# Nanobody swaps against a phage HNH endonuclease, one candidate at a time

The most distinctive residue of this site is the phenylalanine that ends the target chain. It comes straight after three prolines, so the binder faces a greasy, aromatic tip on a stiff stretch of chain. Around it lie a loop with an aspartate next to another phenylalanine, and a helix that offers leucine, glutamine and arginine. The target is an HNH endonuclease from a bacteriophage (unclassified Caudoviricetes), a member of a family of DNA-cutting enzymes, and the sequence shown may be just one domain of it. The binder is a nanobody.

Nothing here has been tested at the bench: the structures are modelled, and so is every effect on binding.

Target: MDYKSKRWLCLRDAILRRDGYRCREASRYGRNEMATTVHHVYPVDDFPGWQWCRWNLIAVSQQAHNSFHDRTTGKLTERGLAWQRRVIPPLDSPPPF

Starting nanobody: QVQLVESGGGLVQAGGSLKVSCAASGRTVSELYMAWFRQAPGKEREFVSGISRGGTTYYADSVKGRFTISRDNTKNTVSLQMDSLKPEDTAVYYCAAFDLYLSRRGRPTLKYYWGQGTQVTVSS

Computed backbone of the complex, before any changes:
């Protein structure tokens, strides 16, 4: 995905507005943190067919986003994987590939 | 454990029609994301058509309007009706299924299943 594209930047802004510019991870702990980025719950590298799906996107703070990825491998941490258990792809979702 | 077996490939003249089918066992096709891919010699495998668990259909731009994917839950099959065939449609056609197992405590398990492929050859 080209994260500098107009398509992505428009979608990112829409997700931030949808989530009230509040970090959804922090909200789970009762904290009100500002969201500054958007996270793919099902990462693009593994699920390219879902890269544009709004149900796959959550607004998060940079701290939360960093906590979802292993610094060394880039793979999802347990915190990142936990979001995949909370977000069930809708039945009408496109194929993930 | 899902097994996929394609059938219906063959040789057809340009402008003709052909139907390929994929029989699934182990799971019902409505529980899975089902798709057709194809691979021509010297090219990468590419997406052709898919059908979601809810029945929504998807098509690559190159086949839209000419190909139709359908699902038969009684026979547990997914089929691809290919009309107005062109020589560039010549490829091995693969049935594919995607399954995402979600559990309360475990890592979501992503599993892909592929058939053996069926050859479709479109002559000029």
């Amino acid at each position: 995905m080209d994260y500098k594209s107009k398509r992505w930047l428009c979608l990112r802004d829409a997700i931030l507005r949808r989530d009230g510019y509040r970090c959804r991870e922090a909200s789970r702990y009762g904290r009100n943190e500002m969201a500054t980025t958007v996270h793919h719950v099902y990462p693009v590298d593994d699920f390219p067919g879902w890269q544009w799906c709004r149900w796959n996107l959550i607004a998060v703070s940079q701290q939360a986003h960093n906590s979802f990825h292993d610094r060394t491998t880039g793979k999802l941490t347990e915190r990142g994987l936990a979001w995949q258990r909370r977000v069930i792809p809708p039945l009408d979702s496109p194929p993930p590939f | 454990q899902v097994q996929l077996v394609e059938s219906g490939g063959g040789l057809v003249q340009a402008g003709g029609s052909l139907k390929v089918s994929c029989a699934a066992s182990g799971r019902t096709v409505s529980e899975l994301y089902m798709a057709w891919f194809r691979q021509a010699p010297g090219k990468e495998r590419e997406f052709v058509s898919g059908i979601s668990r809810g029945g929504t259909t998807y098509y690559a731009d190159s086949v839209k309007g000419r190909f139709t994917i359908s699902r038969d839950n009684t026979k547990n099959t997914v089929s691809l009706q290919m009309d107005s065939l062109k020589p560039e449609d010549t490829a091995v056609y693969y049935c594919a299924a995607f399954d995402l197992y979600l559990s309360r405590r475990g890592r979501p398990t992503l599993k892909y299943y592929w058939g053996q492929g069926t050859q479709v050859t479109v002559s000029s």

Binder numbers simply count along the chain shown, so they won't match standard antibody numbering. Each candidate changes the incumbent, meaning the best design so far.

## L110Y

This candidate swaps Leu110, in the binder's CDR3, for tyrosine. It is predicted to bind far better than the starting design, and becomes the incumbent.

The model doesn't settle on a placement for the starting design, so there are no old contacts to compare. With the swap, Tyr110 hydrogen-bonds to the target's Asp46 and lies against Asp46 and Phe47. A likely reason is that tyrosine brings an aromatic ring to sit by Phe47, which leucine can't do.

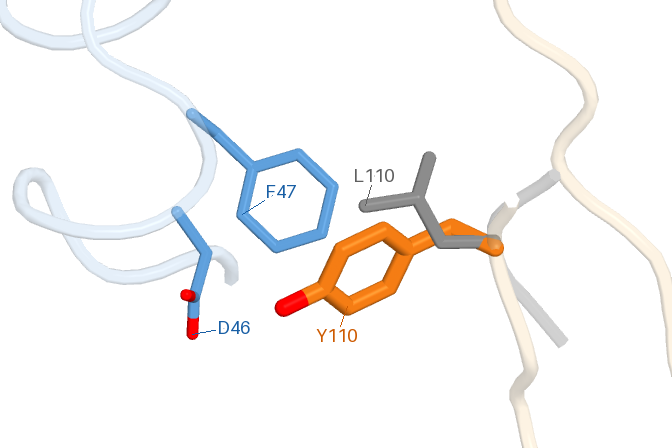
L110Y in close-up, with the old side chain in gray, the new one in orange and the target's Asp46 and Phe47 in blue. The close-ups each come from a single predicted structure, whose polar contacts are dashed; the text goes by what most predictions agree on, which may be fewer bonds.

## R107V

Here Arg107, also in CDR3, becomes valine. The swap is predicted to be neutral, so the incumbent keeps its arginine.

Arg107 forms a salt bridge with the target's Glu78. Val107 can't, and only grazes Arg85. Elsewhere, the binder's Tyr33 gains a hydrogen bond to Ser93 and its Arg53 touches Leu91, while Thr56 lets go of Asp92. The salt bridge may add little overall, perhaps because charged groups pay a price for giving up water.

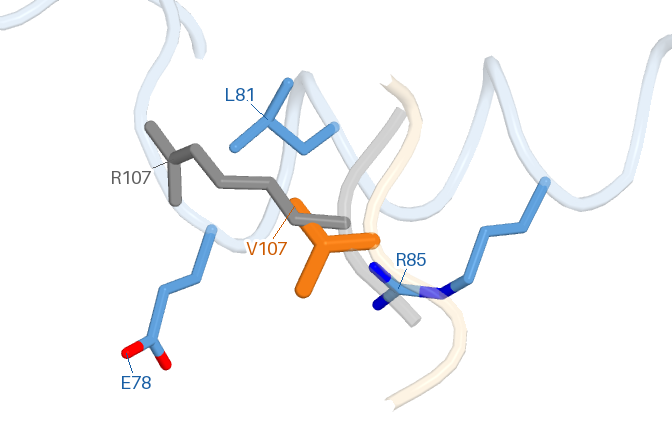
R107V in close-up, with the target's Glu78, Leu81 and Arg85.

## T56G/F98Y

Two swaps come together: Thr56 in CDR2 to glycine, and Phe98 in CDR3 to tyrosine. The pair is expected to reduce affinity by a large margin, and the incumbent stays.

Thr56 rests on the target's Asp92, and Gly56 has no side chain to do so. Tyr98 keeps the neighbors Phe98 had: Phe47, Pro96 and Phe97. The binder's Tyr58 also loses Ser93 and its Pro108 loses Leu81, against one new hydrogen bond from Tyr33 to Ser93. This candidate alone can't say which swap does the harm.

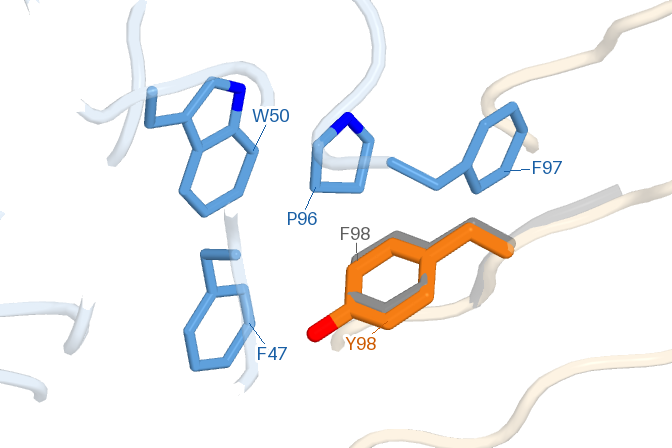
The F98Y part of the candidate in close-up, with the target's Phe47, Trp50, Pro96 and Phe97.

## A96L/F98T

Two CDR3 positions change: Ala96 to leucine and Phe98 to threonine. This candidate comes out far behind in the prediction and isn't carried forward.

Leu96 still touches the target's Phe97, as Ala96 does. Thr98 keeps Pro96 but gives up Phe47 and Phe97, a plausible cost of trading an aromatic ring for a small, partly polar side chain. The binder's Leu100 also loses Tyr42 and Trp50, and Thr56 loses Asp92. New contacts from the binder's own Phe47 and Arg53, to Phe97 and Leu91, don't make up for it. The blame can't be divided between the two swaps.

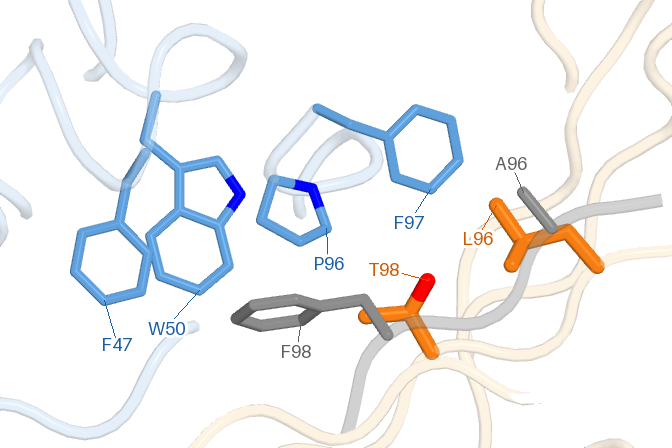
F98T and A96L in close-up, with the target's Phe47, Trp50, Pro96 and Phe97.

## Y58F

Tyr58 in CDR2 becomes phenylalanine, which removes one hydroxyl group. The predicted effect is about nil, and the incumbent keeps its tyrosine.

Tyr58 hydrogen-bonds to the backbone of the target's Asp92 and lies along Ser93, Pro94 and Pro95. Phe58 loses the hydrogen bond and keeps all three of the other contacts. The inference is that the ring against the prolines matters more here than the hydroxyl.

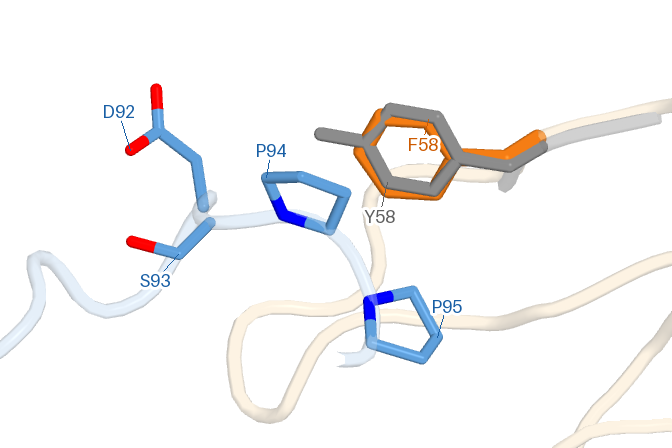
Y58F in close-up, with the target's Asp92, Ser93, Pro94 and Pro95.

## A96G

Ala96 in CDR3 becomes glycine, a loss of one methyl group. This candidate is predicted to bind better, a clear gain though smaller than that of L110Y, and it becomes the incumbent.

Ala96 sits against the target's Phe97, while Gly96 hardly reaches it. In exchange, the binder's framework Trp114 now contacts Phe97. A fair reading is that the smaller residue leaves room for a large aromatic one to meet the target's terminal ring.

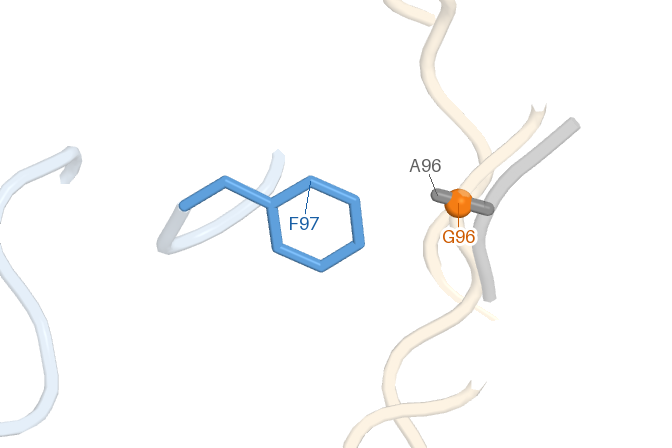
A96G in close-up, with the target's Phe97.

## R53F/Y58R

Two CDR2 residues change: Arg53 to phenylalanine and Tyr58 to arginine. The pair is predicted to be strongly deleterious, and the incumbent stands.

In the incumbent, Arg53 hydrogen-bonds to the backbone of the target's Pro89 and touches Leu91, while Tyr58 holds Asp92, Ser93, Pro94 and Pro95. The model finds no reliable placement for the candidate, so there are no new contacts to read. Y58R does remove the ring that Y58F kept, which may matter, but the two swaps aren't separated.

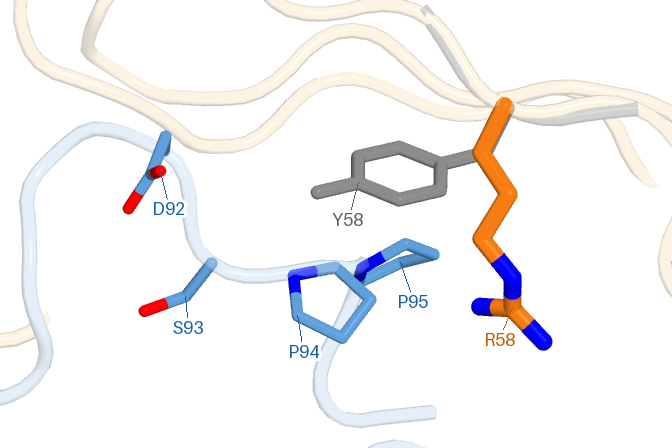
The Y58R part of the candidate in close-up, with the target's Asp92, Ser93, Pro94 and Pro95.

## R53D

Arg53 changes again, this time alone and to aspartate. Predicted binding is far worse, so arginine stays.

Asp53 makes no lasting contact with the target, and the whole binder is placed differently. Both the hydrogen bond to the Pro89 backbone and the contact with Leu91 are gone. The swap turns a long positive side chain into a short negative one, in a region where the target already has the acidic Asp92, so repulsion is a reasonable suspect.

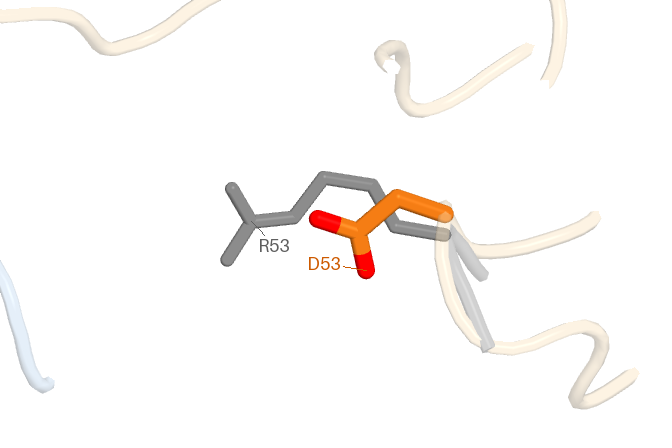
R53D in close-up, with the old binder laid onto the new pose and no target residue close enough to be drawn.

## S52N

Ser52 in CDR2 becomes asparagine, a somewhat larger polar residue. It is expected to reduce affinity greatly, and the incumbent is unchanged.

Ser52 hydrogen-bonds to the backbone of the target's Leu91 and sits on Asp92. Asn52 keeps that hydrogen bond and adds one to the backbone of Ser93, but loses the contact with Asp92. Counting hydrogen bonds would suggest a gain, so the contacts don't really explain the drop. The extra size may be a poor fit.

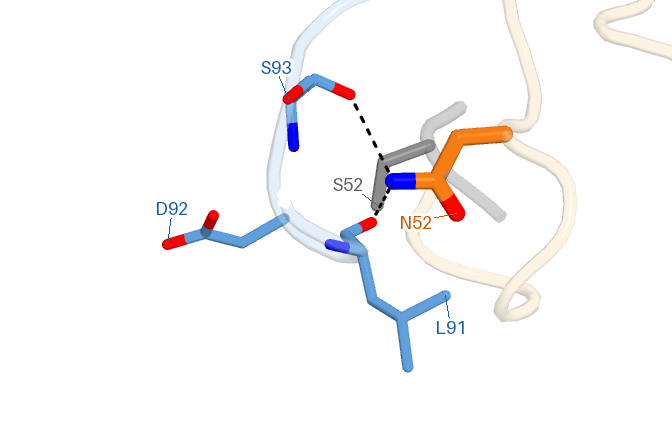
S52N in close-up, with the target's Leu91, Asp92 and Ser93.

## F98Y

This swap, seen earlier beside T56G, now stands alone: Phe98 to tyrosine. It comes out behind in the prediction, plainly but not drastically, and Phe98 stays.

Tyr98 touches the same target residues as Phe98: Phe47, Pro96 and Phe97. The only chemical difference is an added hydroxyl, which gains no hydrogen bond to the target. A polar group placed among greasy neighbors with no partner is a likely cost.

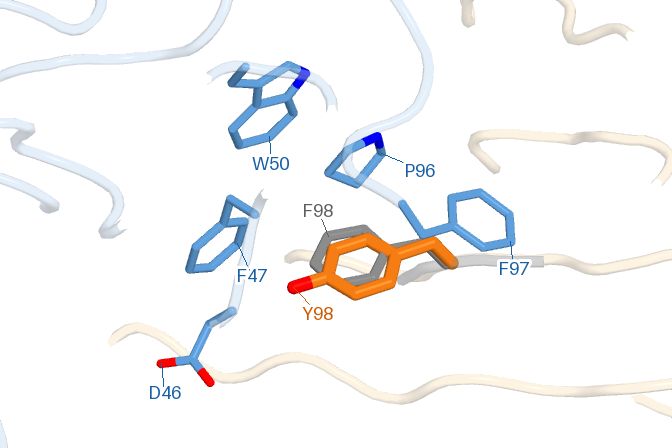
F98Y in close-up, with the target's Asp46, Phe47, Trp50, Pro96 and Phe97.

## G54H

Gly54 in CDR2 becomes histidine. The candidate is predicted to bind far worse and is dropped.

Gly54 pairs with the target's Leu91, backbone to backbone. His54 keeps that pairing and even adds side-chain contacts with Leu91 and Asp92. The listed contacts therefore don't account for the loss. One possibility is that a bulky ring is hard to fit where the two backbones run so close.

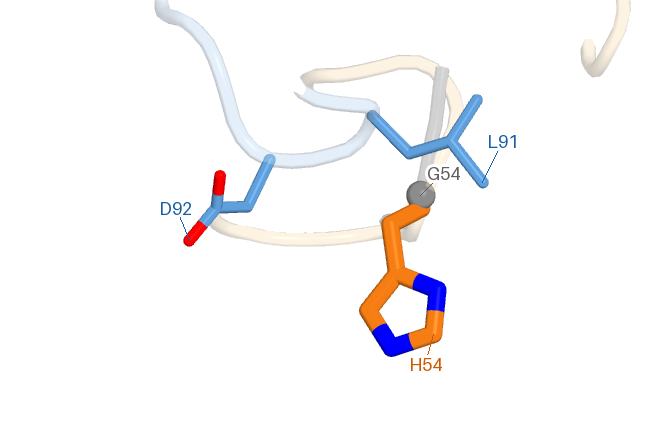
G54H in close-up, with the target's Leu91 and Asp92.

## S52K

Ser52 is swapped once more, now for lysine. The prediction is again strongly deleterious, and serine stays.

The model has no trustworthy placement for this candidate, so what Lys52 touches is unknown. Ser52's hydrogen bond to the Leu91 backbone and its contact with Asp92 can't be assumed to survive. Lysine's charge might be expected to like Asp92, yet that doesn't rescue it. As with S52N, the new side chain is larger than serine, and size may be the problem.

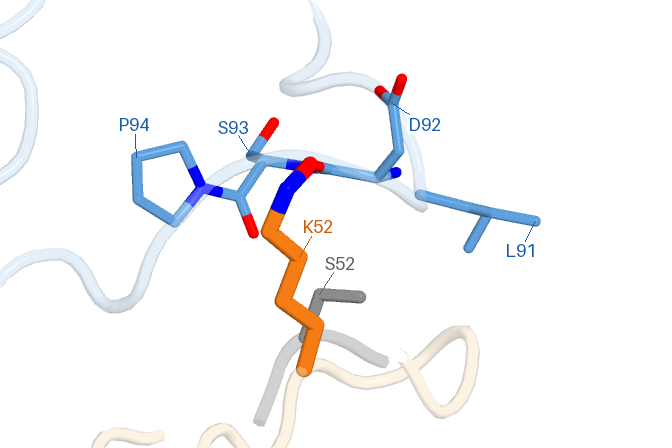
S52K in close-up, with the target's Leu91, Asp92, Ser93 and Pro94.

## A35L

Ala35 in CDR1 becomes leucine. Despite the extra greasy surface, affinity is expected to fall a long way, and the incumbent holds.

Leu35 touches the same target residues as Ala35, Pro95 and Phe97. The changes are around it: the binder's Tyr33 loses Pro95, Phe98 loses Phe97, and Tyr112 loses its hydrogen bond to the Asp46 backbone. The binder's own Phe47 gains Pro95. It looks as if the larger side chain crowds its neighbors out of place.

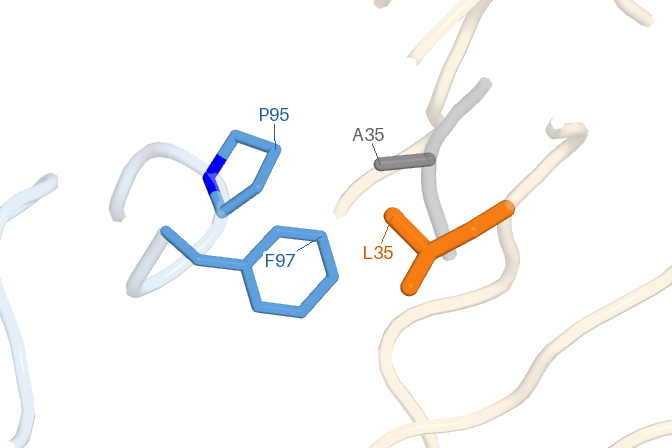
A35L in close-up, with the target's Pro95 and Phe97.

## G50L/Y112E

Gly50 in CDR2 becomes leucine, and Tyr112 in CDR3 becomes glutamate. Together they are predicted to be severely deleterious, so neither is kept.

Gly50 only skims the target's Pro95. Tyr112 does more, with a hydrogen bond to the Asp46 backbone and a ring against Phe97. The candidate has no dependable modelled placement, so its contacts are unknown. Glutamate brings a negative charge close to Asp46 and gives up the ring, which could hurt, but G50L might be responsible as well.

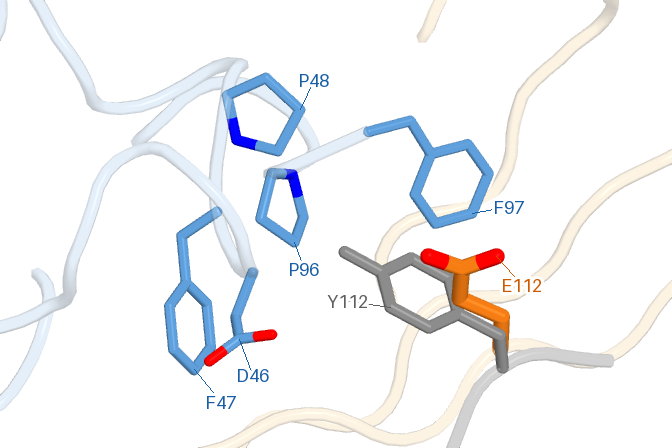
The Y112E part of the candidate, laid onto the earlier design's pose, with the target's Asp46, Phe47, Pro48, Pro96 and Phe97.

## P108R

Pro108 in CDR3 becomes arginine. Predicted affinity drops sharply, and proline remains.

Pro108 sits on the target's Gln84 and Arg85. Arg108 stays on Gln84, adds Tyr42 and a hydrogen bond to the Gln84 backbone, but loses Arg85. Two positive charges side by side repel, which may outweigh the new contacts.

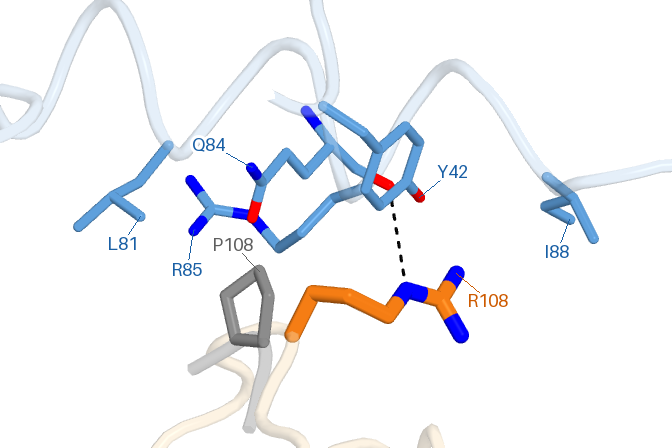
P108R in close-up, with the target's Tyr42, Leu81, Gln84, Arg85 and Ile88.

## Y110F

Tyr110, brought in by L110Y, becomes phenylalanine. The model sees essentially no difference, and the incumbent keeps tyrosine.

Phe110 loses the hydrogen bond to the target's Asp46 but still lies against Asp46 and Phe47. The binder's Arg107 also picks up Leu81. The ring, then, seems to count for more than the hydroxyl at this position.

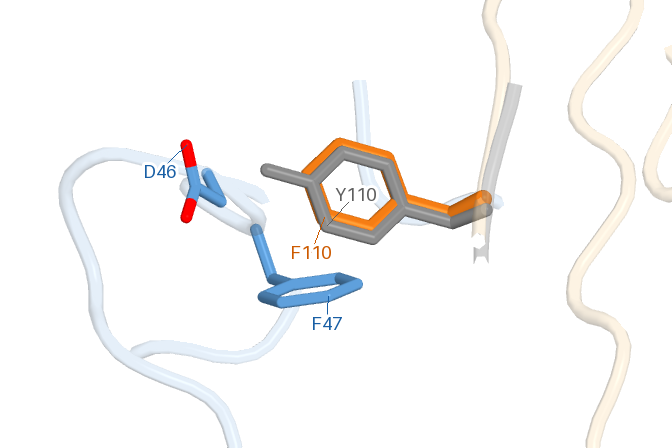
Y110F in close-up, with the target's Asp46 and Phe47.

## F98A/R107V

Two CDR3 swaps are combined: Phe98 to alanine and Arg107 to valine. This candidate is predicted to bind far better, and becomes the incumbent.

Ala98 keeps the target's Pro96 and Phe97 but gives up Phe47, which the binder's Leu100 now covers. Leu100 leaves Tyr42 and Pro89 to do so, and Tyr112 gains Pro96. Val107 trades the salt bridge with Glu78 for light brushes with Leu81 and Arg85, and Arg53 loses its hydrogen bond to the Pro89 backbone. Since R107V alone was neutral in an earlier incumbent, F98A or the combination may matter more, but F98A is never tried by itself.

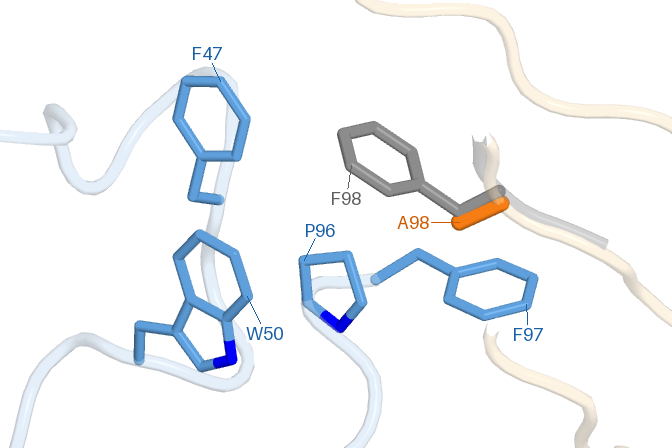
The F98A part of the candidate in close-up, with the target's Phe47, Trp50, Pro96 and Phe97.

## Y112F

Tyr112 loses its hydroxyl and becomes phenylalanine. Unlike the same change at 58 and 110, this one is expected to reduce affinity heavily, and tyrosine stays.

Phe112 still lies on the target's Pro96 and Phe97, but the hydrogen bond to the Asp46 backbone is gone. Leu100 also loses Phe47, and Pro108 loses Leu81 and Arg85. The hydroxyl seems to be needed here, perhaps because it helps hold the rest of CDR3 in place.

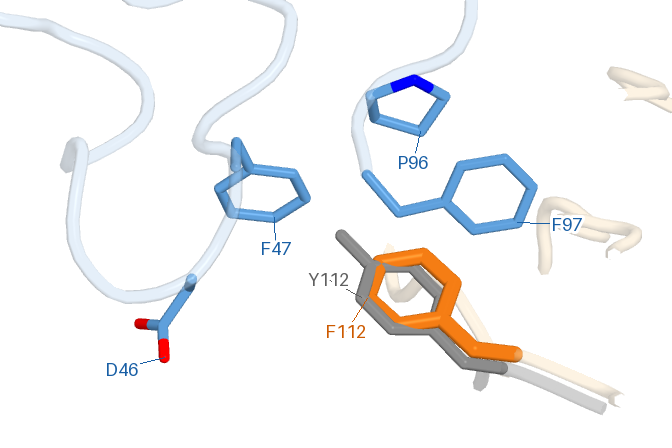
Y112F in close-up, with the target's Asp46, Phe47, Pro96 and Phe97.

## G106Y

Gly106 in CDR3 becomes tyrosine. It is predicted to bind worse, by a plain margin, and glycine is kept.

Gly106 uses its own backbone to hydrogen-bond to the target's Arg85. Tyr106 loses that bond and just grazes Arg85, while Pro108 comes away from Leu81 and Arg85. New contacts from the binder's Leu102 to Pro89 and Val107 to Leu81 don't compensate. The bulk of tyrosine probably shifts the loop.

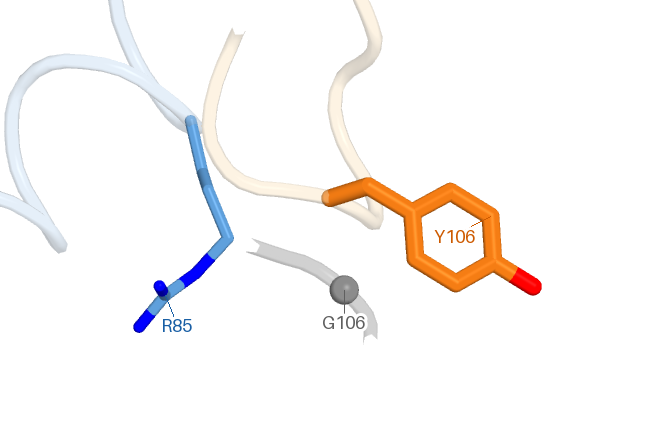
G106Y in close-up, with the target's Arg85.

## The best design

The best design is the F98A/R107V candidate, which also carries L110Y and A96G. It comes out far ahead of the starting nanobody in the prediction, with a confidently modelled interface.

Final nanobody: QVQLVESGGGLVQAGGSLKVSCAASGRTVSELYMAWFRQAPGKEREFVSGISRGGTTYYADSVKGRFTISRDNTKNTVSLQMDSLKPEDTAVYYCGAADLYLSRRGVPTYKYYWGQGTQVTVSS

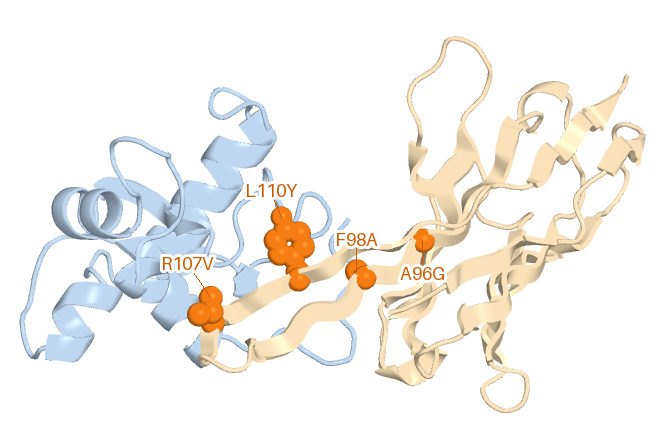
The whole final complex, with the target in pale blue, the binder in pale orange and the side chains that differ from the start as orange spheres.

## What this target wants from a binder

Around the target's terminal Phe97 and its prolines, the predictions favor aromatic rings framed by small residues. Tyr33, Phe37, Tyr112 and Trp114 supply the rings, while Ala35, Gly96 and Ala98 stay small. Leucine at 35 is predicted to hurt. Leucine at 96 appears only in a failed pair, and alanine at 98 only in a successful one, so those two lessons are less certain.

Near Asp46 and Phe47, position 110 wants an aromatic ring, with or without a hydroxyl. Position 112 wants tyrosine specifically, because its hydroxyl appears to matter.

Along Leu91 to Pro95, the predictions favor a compact CDR2: serine at 52, glycine at 54 and an aromatic ring at 58. Avoid larger side chains at 52 and 54, even when they seem to add contacts. Keep aspartate out of 53; arginine is the best residue tried there, although the final interface no longer relies on it.

By the helix with Leu81, Gln84 and Arg85, keep Gly106 and Pro108, and avoid a positive charge at 108. The salt bridge from Arg107 to Glu78 looks dispensable.